# A minibinder against an avian acyl carrier protein

The binder covered two parts of its target, an acyl carrier protein from birds: an extended strand near the N-terminus, and a helical face with exposed hydrophobic side chains among acidic ones.

Target sequence: GTARITARITARYSPDHSPVPPGPARITAQYSPVQPGSQPSTLPPLTLADIKERVLYVLKLYDKIDPEKLTAESHFMKDLGLDSLDQVEIIMAMEDEFGFEIPDGDAEKLMCPQEIVDYIADKKDIYE

Starting binder, 63 residues: PPRRLELPVEARGERFLIAIEIVDDTVTVTVTGDEDADEEIMARVLERAEAVGRRMYERYLRR

Folding the sequences together gives this model.
């Protein structure tokens, strides 16, 4: 087998982690699709189309994703050029968006937006 | 409670194994590569992994 080498960082953080000094202003691409008038009259329940729109919206905010290449079928690694670290960050963003935890064993299997949509729909019992 | 995540990553055609472990207030990020791995690529992978580990720790605190 191939010999391996290791590089390691160990860091300690406290609960009052010193904030990074304010750097240059973050450029946040604040764009919502302007919502002239109200959104369509939507009340719970959540639909598959709603989940898909929210998943894709969150992904468009991720700096490393080219929004022109993003579709529900775009493979994170093969099509979008992301790696496993990016995938972990994406899953964490989805947990934040939908308000529930995705166990690591399940999360590691979600490799495109549609798989995330299907997972969330299954967990929330949404089949429309 | 300790949290550990192991991730395979490929960068510039080289394969690495990343381990991120959170124990109490300590985050340990380890990158393992082949014997002849490019040190600059490995350092970049480590830097990215550290950023992910820091974000995981921040979420751990919010639970």
């Amino acid at each position: 087998g191939t010999a391996r080498i290791t590089a390691r960082i160990t860091a300690r953080y406290s609960p009052d982690h010193s904030p990074v000094p304010p750097g240059p202003a973050r450029i946040t691409a604040q764009y919502s699709p302007v919502q002239p008038g109200s959104q369509p009259s939507t009340l719970p329940p959540l639909t598959l189309a709603d989940i898909k729109e929210r998943v894709l919206y969150v992904l468009k905010l991720y700096d490393k994703i080219d929004p022109e290449k993003l579709t529900a079928e775009s493979h994170f690694m093969k099509d979008l050029g992301l790696d496993s670290l990016d995938q972990v960050e994406i899953i964490m963003a989805m947990e934040d968006e939908f308000g529930f935890e995705i166990p690591d064993g399940d999360a590691e299997k979600l490799m495109c937006p549609q798989e995330i949509v299907d997972y969330i729909a299954d967990k929330k019992d949404i089949y429309e | 409670p300790p949290r550990r995540l192991e991730l395979p990553v490929e960068a510039r055609g080289e394969r690495f194994l990343i381990a991120i472990e959170i124990v109490d207030d300590t985050v340990t990020v380890t990158v393992t590569g082949d014997e002849d791995a490019d040190e600059e690529i490995m350092a970049r992978v480590l830097e990215r992994a550290e950023a992910v580990g820091r974000r995981m720790y921040e979420r751990y605190l919010r639970r």

The binder's third strand paired with target A3 to Y13, while its helix and first two strands gathered around target L85, V88 and M92. All structures here were predicted, and the effect of each mutation was computed from them, never measured. Each candidate was built on the baseline, the best design up to that point.

## The helical face and the loop beside target Y13

The first candidate was R48Y/L61M. Binder R48 formed salt bridges with target D83 and D86 and lay against L85, close to the like charge of K64; binder L61 had no lasting contact. The pair ranked far worse, and the model could not place the binder reliably. Losing both salt bridges was the likeliest cause, although L61M was not tested separately.

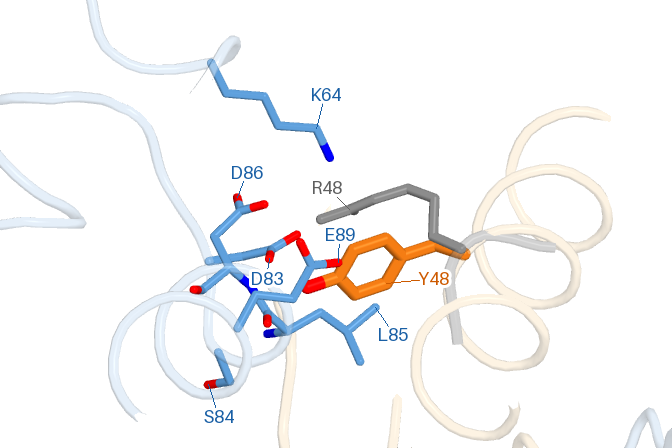
R48Y overlaid on the earlier pose near target K64, D83, L85 and D86, with the old side chain gray, the new one orange and target residues blue. Here and below, any dashes link polar atoms that lie close in one sampled model; the discussion ignores those that don't recur across predictions.

In V9L/D25R, binder V9 had rested on target L85, and D25 had packed and made a backbone hydrogen bond with target Y13. This candidate was predicted to improve binding and became the baseline. L9 reached target D83 as well as L85, and binder V52 picked up V88, while R25 only grazed target A11. Fuller packing around L85 may have outweighed the lost loop contacts.

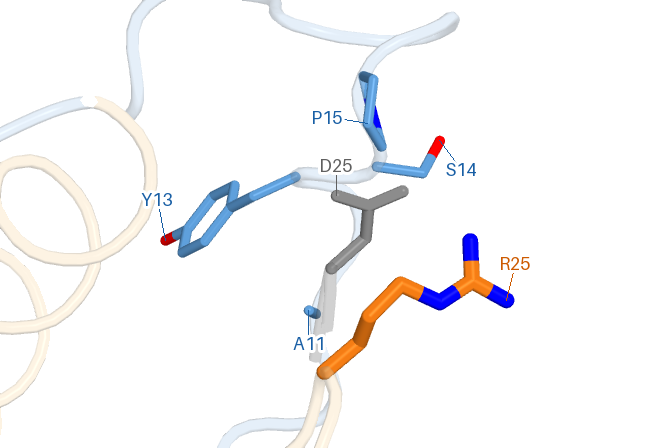
D25R beside target A11, Y13, S14 and P15.

T26N/R55P changed a strand residue that brushed target I9 and A11, and a helix residue that bridged to target E89 and lay on M92. The calculation disfavored it. N26 stayed peripheral, and P55 kept only the M92 contact. Proline lacks the amide hydrogen needed within a helix, so it may have distorted this one.

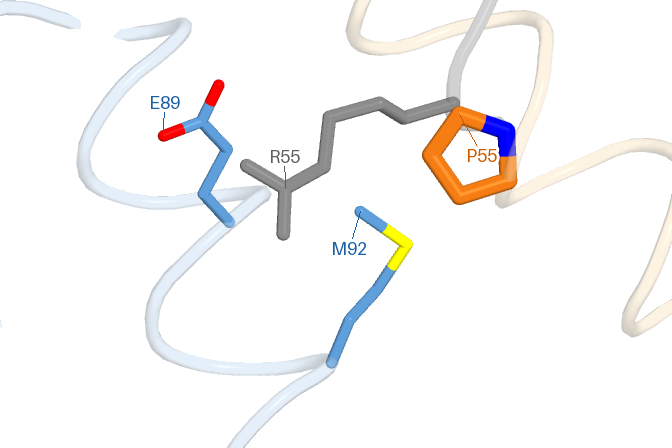
R55P with target E89 and M92.

T30E/R55M replaced the same arginine, along with a threonine that hardly reached target T6. It ranked better, and both mutations were kept. E30 packed on target T6 and R8 and formed a salt bridge with R8, while M55 lay across E89 and M92. Binder R25 and V27 also settled onto target Y13. Either mutation could explain the gain, but the salt bridge at position 55 was evidently dispensable.

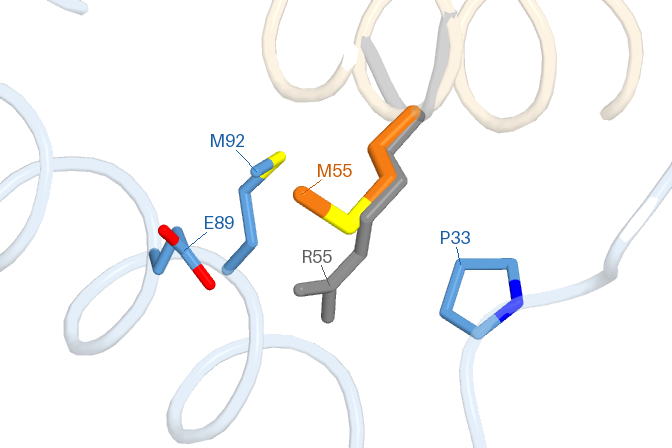
R55M near target E89 and M92, with the old binder overlaid on the new pose.

Next came R25V/R54Q. Binder R25 now had a backbone hydrogen bond to target Y13 and lay along Y13, S14 and P15, whereas R54 only skimmed Y13. Binding was predicted to weaken greatly, and no dependable pose emerged. A short, branched valine may have suited the loop poorly, though the glutamine could also have contributed.

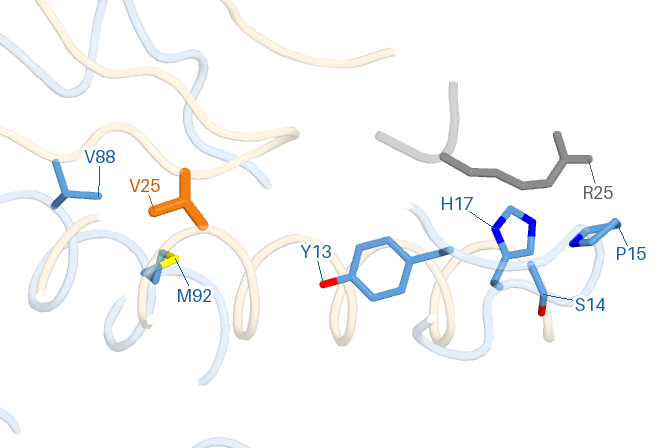
R25V overlaid on the earlier pose, near target Y13, S14, P15 and H17.

## The patch around target L85 and the paired strands

M42Y/V52F put aromatic rings on both halves of the interface. Binder M42 had covered target I5, T6 and A7, and V52 had sat on L85, V88 and E89. The candidate ranked far worse. Y42 hydrogen-bonded to the backbone of target A7 and F52 extended to M92, but binder L5 lost V88 and A49 lost L85. The added bulk probably pushed neighbors off the hydrophobic patch.

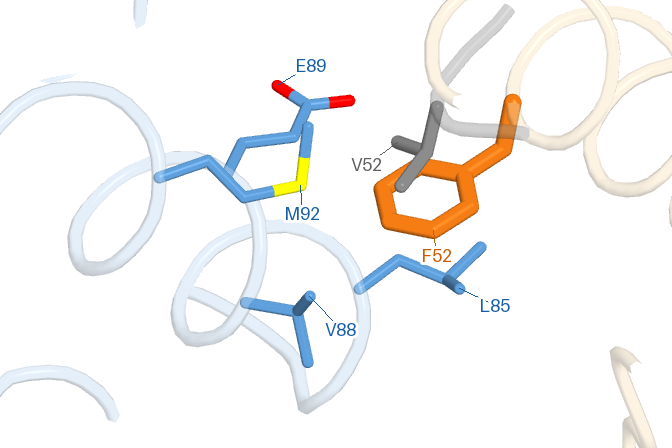
V52F among target L85, V88, E89 and M92.

G33P/M56S altered a glycine whose backbone paired with target I5 and a methionine at the fringe of target M92. By the model, this design was much less likely to bind. P33 touched I5 without the hydrogen bond, S56 remained marginal, and binder L5 and R25 lost target V88 and Y13, respectively. Proline cannot donate a backbone hydrogen bond, which plausibly loosened the strand pairing.

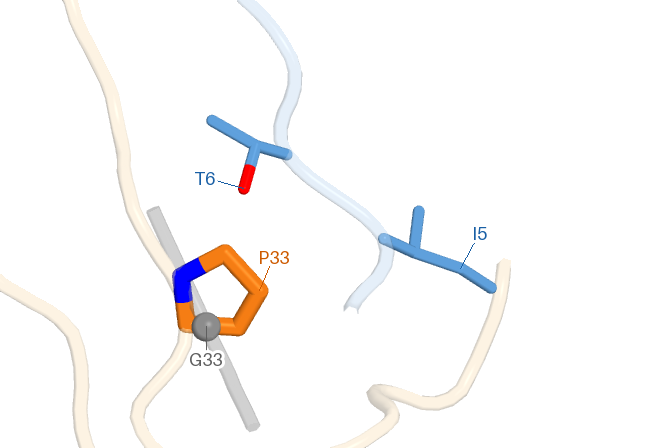
G33P against target I5 and T6.

Before L9R/V27N, binder L9 lay on target D83 and L85, and V27 paired with the backbone of A11 and packed on Y13. The mutations were predicted to impair binding severely. Both new residues kept those contacts, and R9 even added a salt bridge to D83, but binder A49 left L85 and R25 no longer packed on Y13. Polar groups were probably poor substitutes at these hydrophobic contacts.

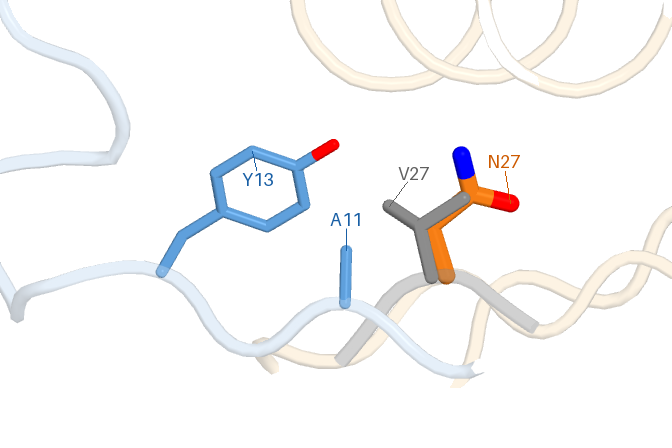
V27N beside target A11 and Y13.

I18L/V52K changed two binder residues that met target L85, with V52 also touching V88 and E89. The calculation strongly disfavored the pair and gave no trustworthy complex. Lysine might seem a good partner for E89, but here its charge would probably have been buried against leucine and valine.

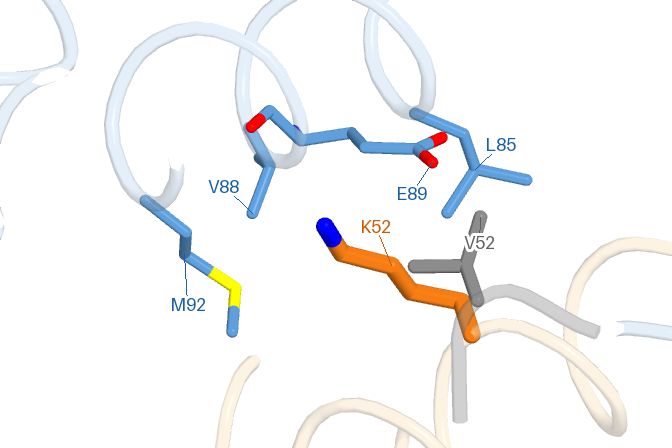
V52K with target L85, V88, E89 and M92.

In T28W/V29W, binder T28 had leaned on target R8, and V29 had paired with the backbone of I9. This candidate ranked worse. W28 still touched R8, but the strand slid by two residues, so that W29 paired with target A7 and binder V27 with I9. The repetitive target strand apparently offered another register, without making the large rings an advantage.

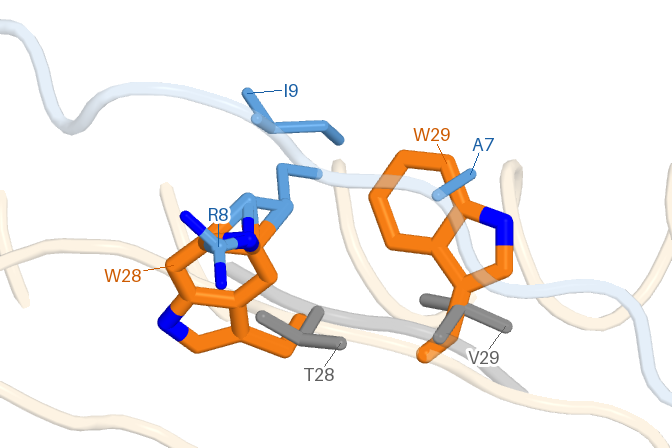
T28W and V29W along target A7, R8 and I9, with the old binder overlaid on the new pose.

V52I/L61Y enlarged the valine on target L85, V88 and E89, and the leucine that now touched target H17. It was predicted to weaken binding. I52 traded V88 for M92, Y61 stayed on H17, and binder R63 lost a salt bridge to target E101. Together with the phenylalanine and lysine candidates, this suggested little spare room at position 52, although each had a second mutation.

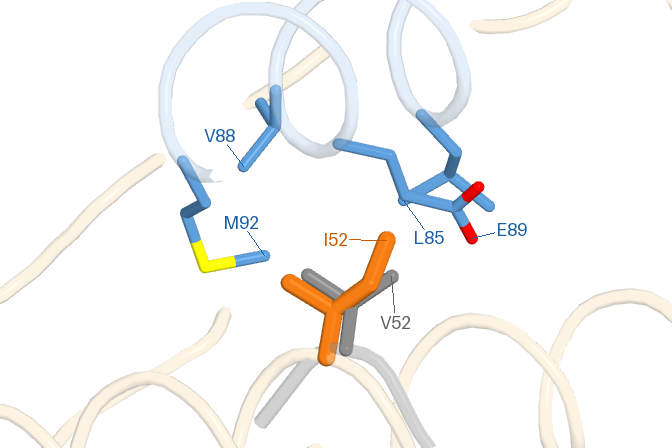
V52I facing target L85, V88, E89 and M92.

R54Q/R59V removed two helix arginines: R54, at the edge of target Y13, and R59, which packed on M92 and bridged to D96. The design ranked below the baseline. Q54 grazed target I9, V59 made no consistent contact, and the strand again slipped in register. Losing a long cationic side chain beside the acidic helix was a plausible cause, but R54Q had now appeared in two disfavored candidates.

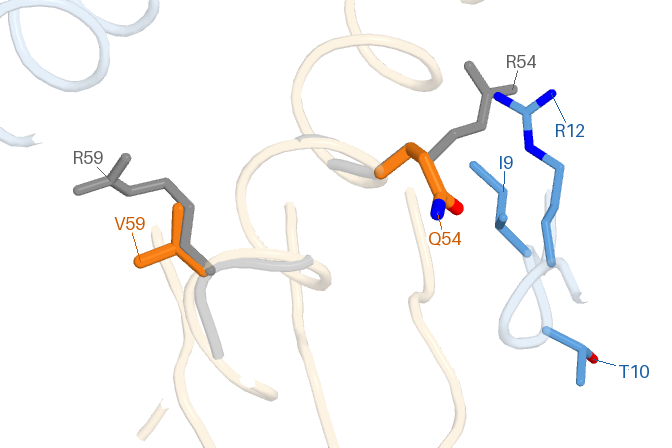
R54Q and R59V with target I9, T10 and R12, the old binder overlaid on the new pose.

L9M/I18L made conservative swaps at two binder residues on target L85, of which L9 also touched D83. The model judged it less likely to bind. The contact partners were unchanged and did not explain the result; side-chain shape may have mattered.

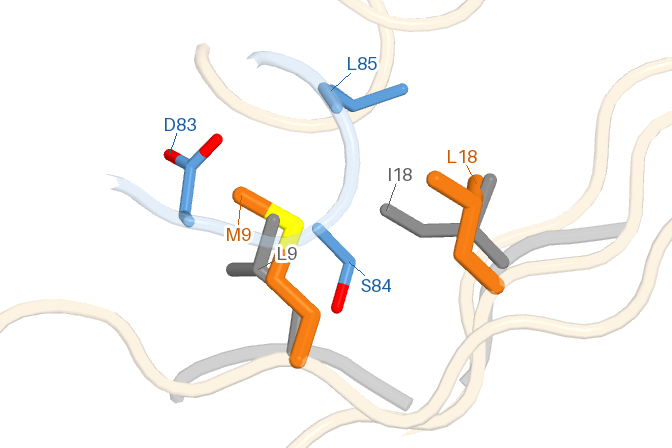
L9M and I18L around target D83, S84 and L85.

## The rim of the interface and the strand's side chains

Y57L/R63Q involved the end of the binder, where Y57 packed on target Y13 and hydrogen-bonded to H17, and R63 bridged to E101. It was predicted to strengthen binding and became the baseline. L57 only brushed target I9 and A11, and Q63 had no regular partner. This design adopted the shifted register, with binder V27 opposite target I9 and E30 beside R4. Removing the tyrosine may have let the strand settle there, but the contacts alone did not explain the gain, and disfavored candidates had shifted similarly.

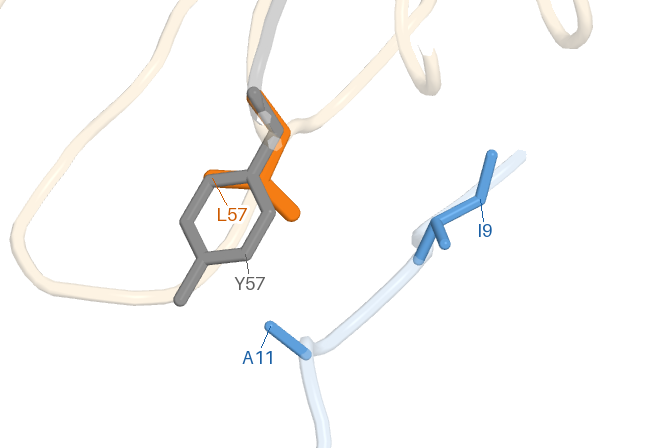
Y57L near target I9 and A11, with the old binder overlaid on the new pose.

E30I/E50R replaced two glutamates: binder E30, with its salt bridge to target R4, and E50, which lay on target A7 and I9. The ranking hardly moved, so the baseline stood. I30 still packed on R4, and R50 on A7 and I9, suggesting that packing mattered more than charge at these sites.

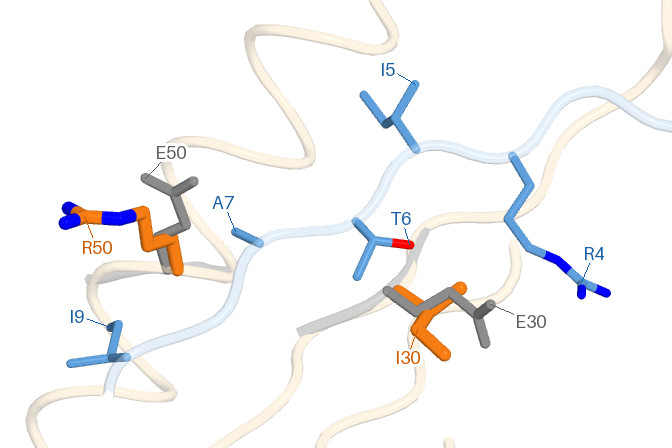
E30I and E50R along target R4 to A7 and I9.

E30I/Y60R removed the same salt bridge and changed a tyrosine with no stable target contact. Predicted binding was essentially unchanged, and the mutations were not kept. The pose shifted, placing I30 on target T6, while R60 found no partner. The glutamate again seemed optional.

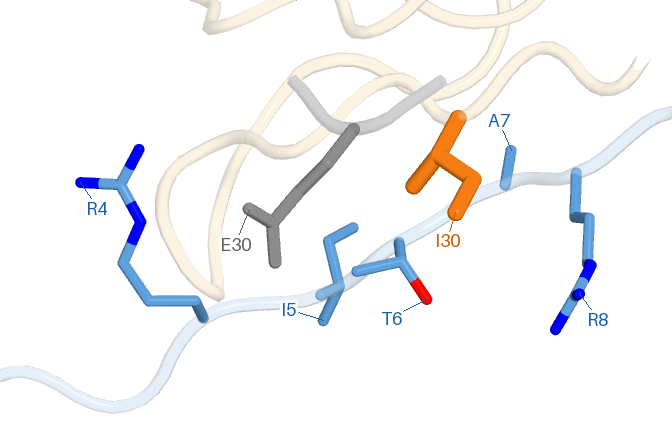
E30I beside target R4, T6 and R8.

In D34N/E58Y, binder D34 had only skirted target T2 and A3, and E58 target H17. This candidate ranked level with the baseline and was set aside. The pose moved, but neither new residue held a contact, as might be expected at the rim.

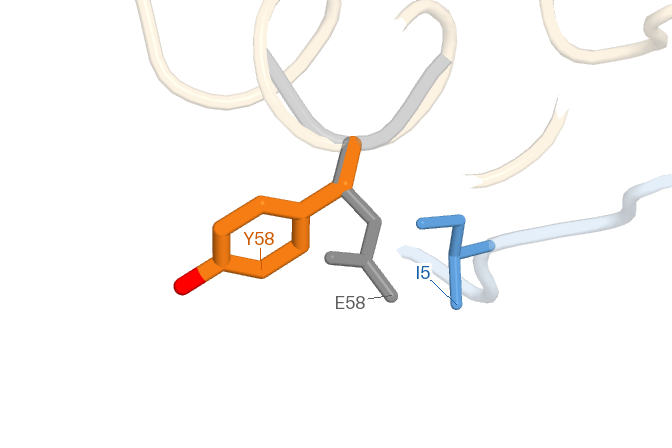
E58Y with target I5, the old binder overlaid on the new pose.

R3E/R59N changed binder R3, which bridged to target D104, and R59, which lay on M92 and bridged to E95 and D96. It was predicted to impair binding sharply, with no reliable placement of the binder. Removing both cations and putting an acid near D104 probably spoiled the charge match, though their separate shares were unknown.

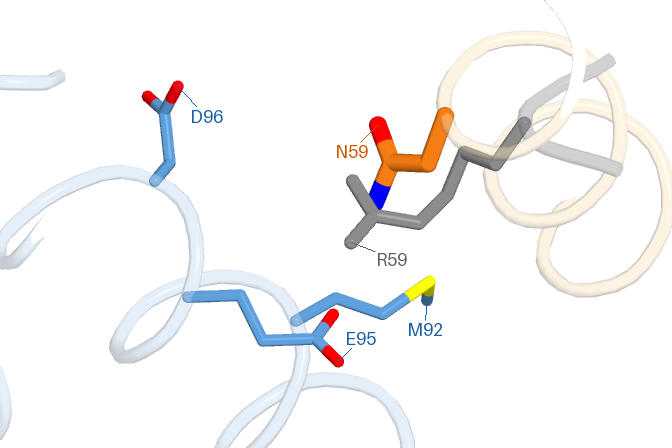
R59N near target M92, E95 and D96.

For V27W/L61W, binder V27 had paired with and packed on target I9, and L61 had grazed A11. The calculation disfavored the pair. W27 paired with target A11, as in the original register, and spread over A11, R12 and Y13; W61 had no persistent contact. The large ring may have fitted poorly beside I9, and its broader contact brought no benefit.

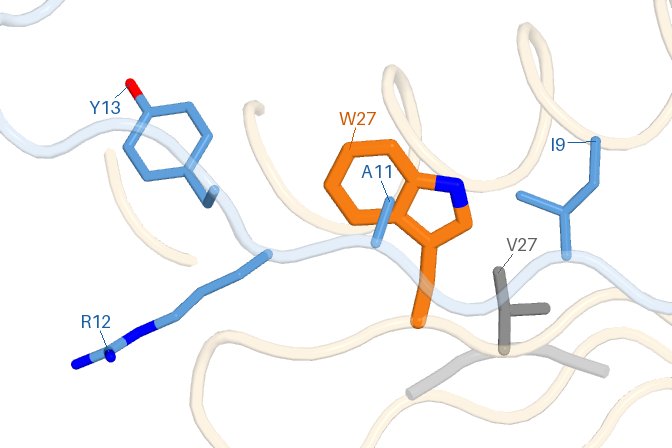
V27W with target I9, A11, R12 and Y13.

## What the target wants from a binder

The best design carried V9L/D25R, T30E/R55M and Y57L/R63Q. It ranked far better than the start, with a confidently predicted interface.

Final binder: PPRRLELPLEARGERFLIAIEIVDRTVTVEVTGDEDADEEIMARVLERAEAVGRMMLERYLRQ

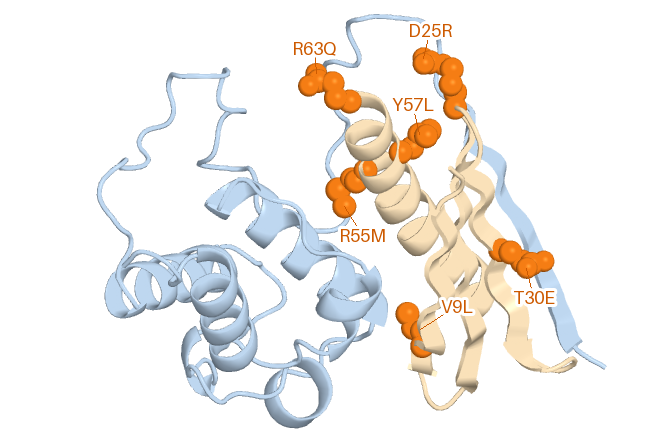
The final complex, with the target pale blue, the binder pale orange and the mutated side chains as orange spheres.

Because mutations came in pairs, individual preferences remained inferences. The predictions favored an unbroken strand pairing, with binder R25, V27, V29, V31 and G33 opposite target A11, I9, A7, I5 and A3, and binder M42 and L46 covering that strand. Around target L85, V88 and M92 they favored closely fitted aliphatic side chains, notably binder L9, I18, V52 and M55. They also favored keeping binder arginines 3, 48 and 59 facing target D104, D83/D86 and E95/D96, respectively. Binder positions 30, 34, 50, 58 and 60 appeared tolerant.

The calculations disfavored proline in the binder's helix or pairing strand, tryptophan along that strand, extra bulk at position 52, and charge within the hydrophobic patch, even where it added a salt bridge.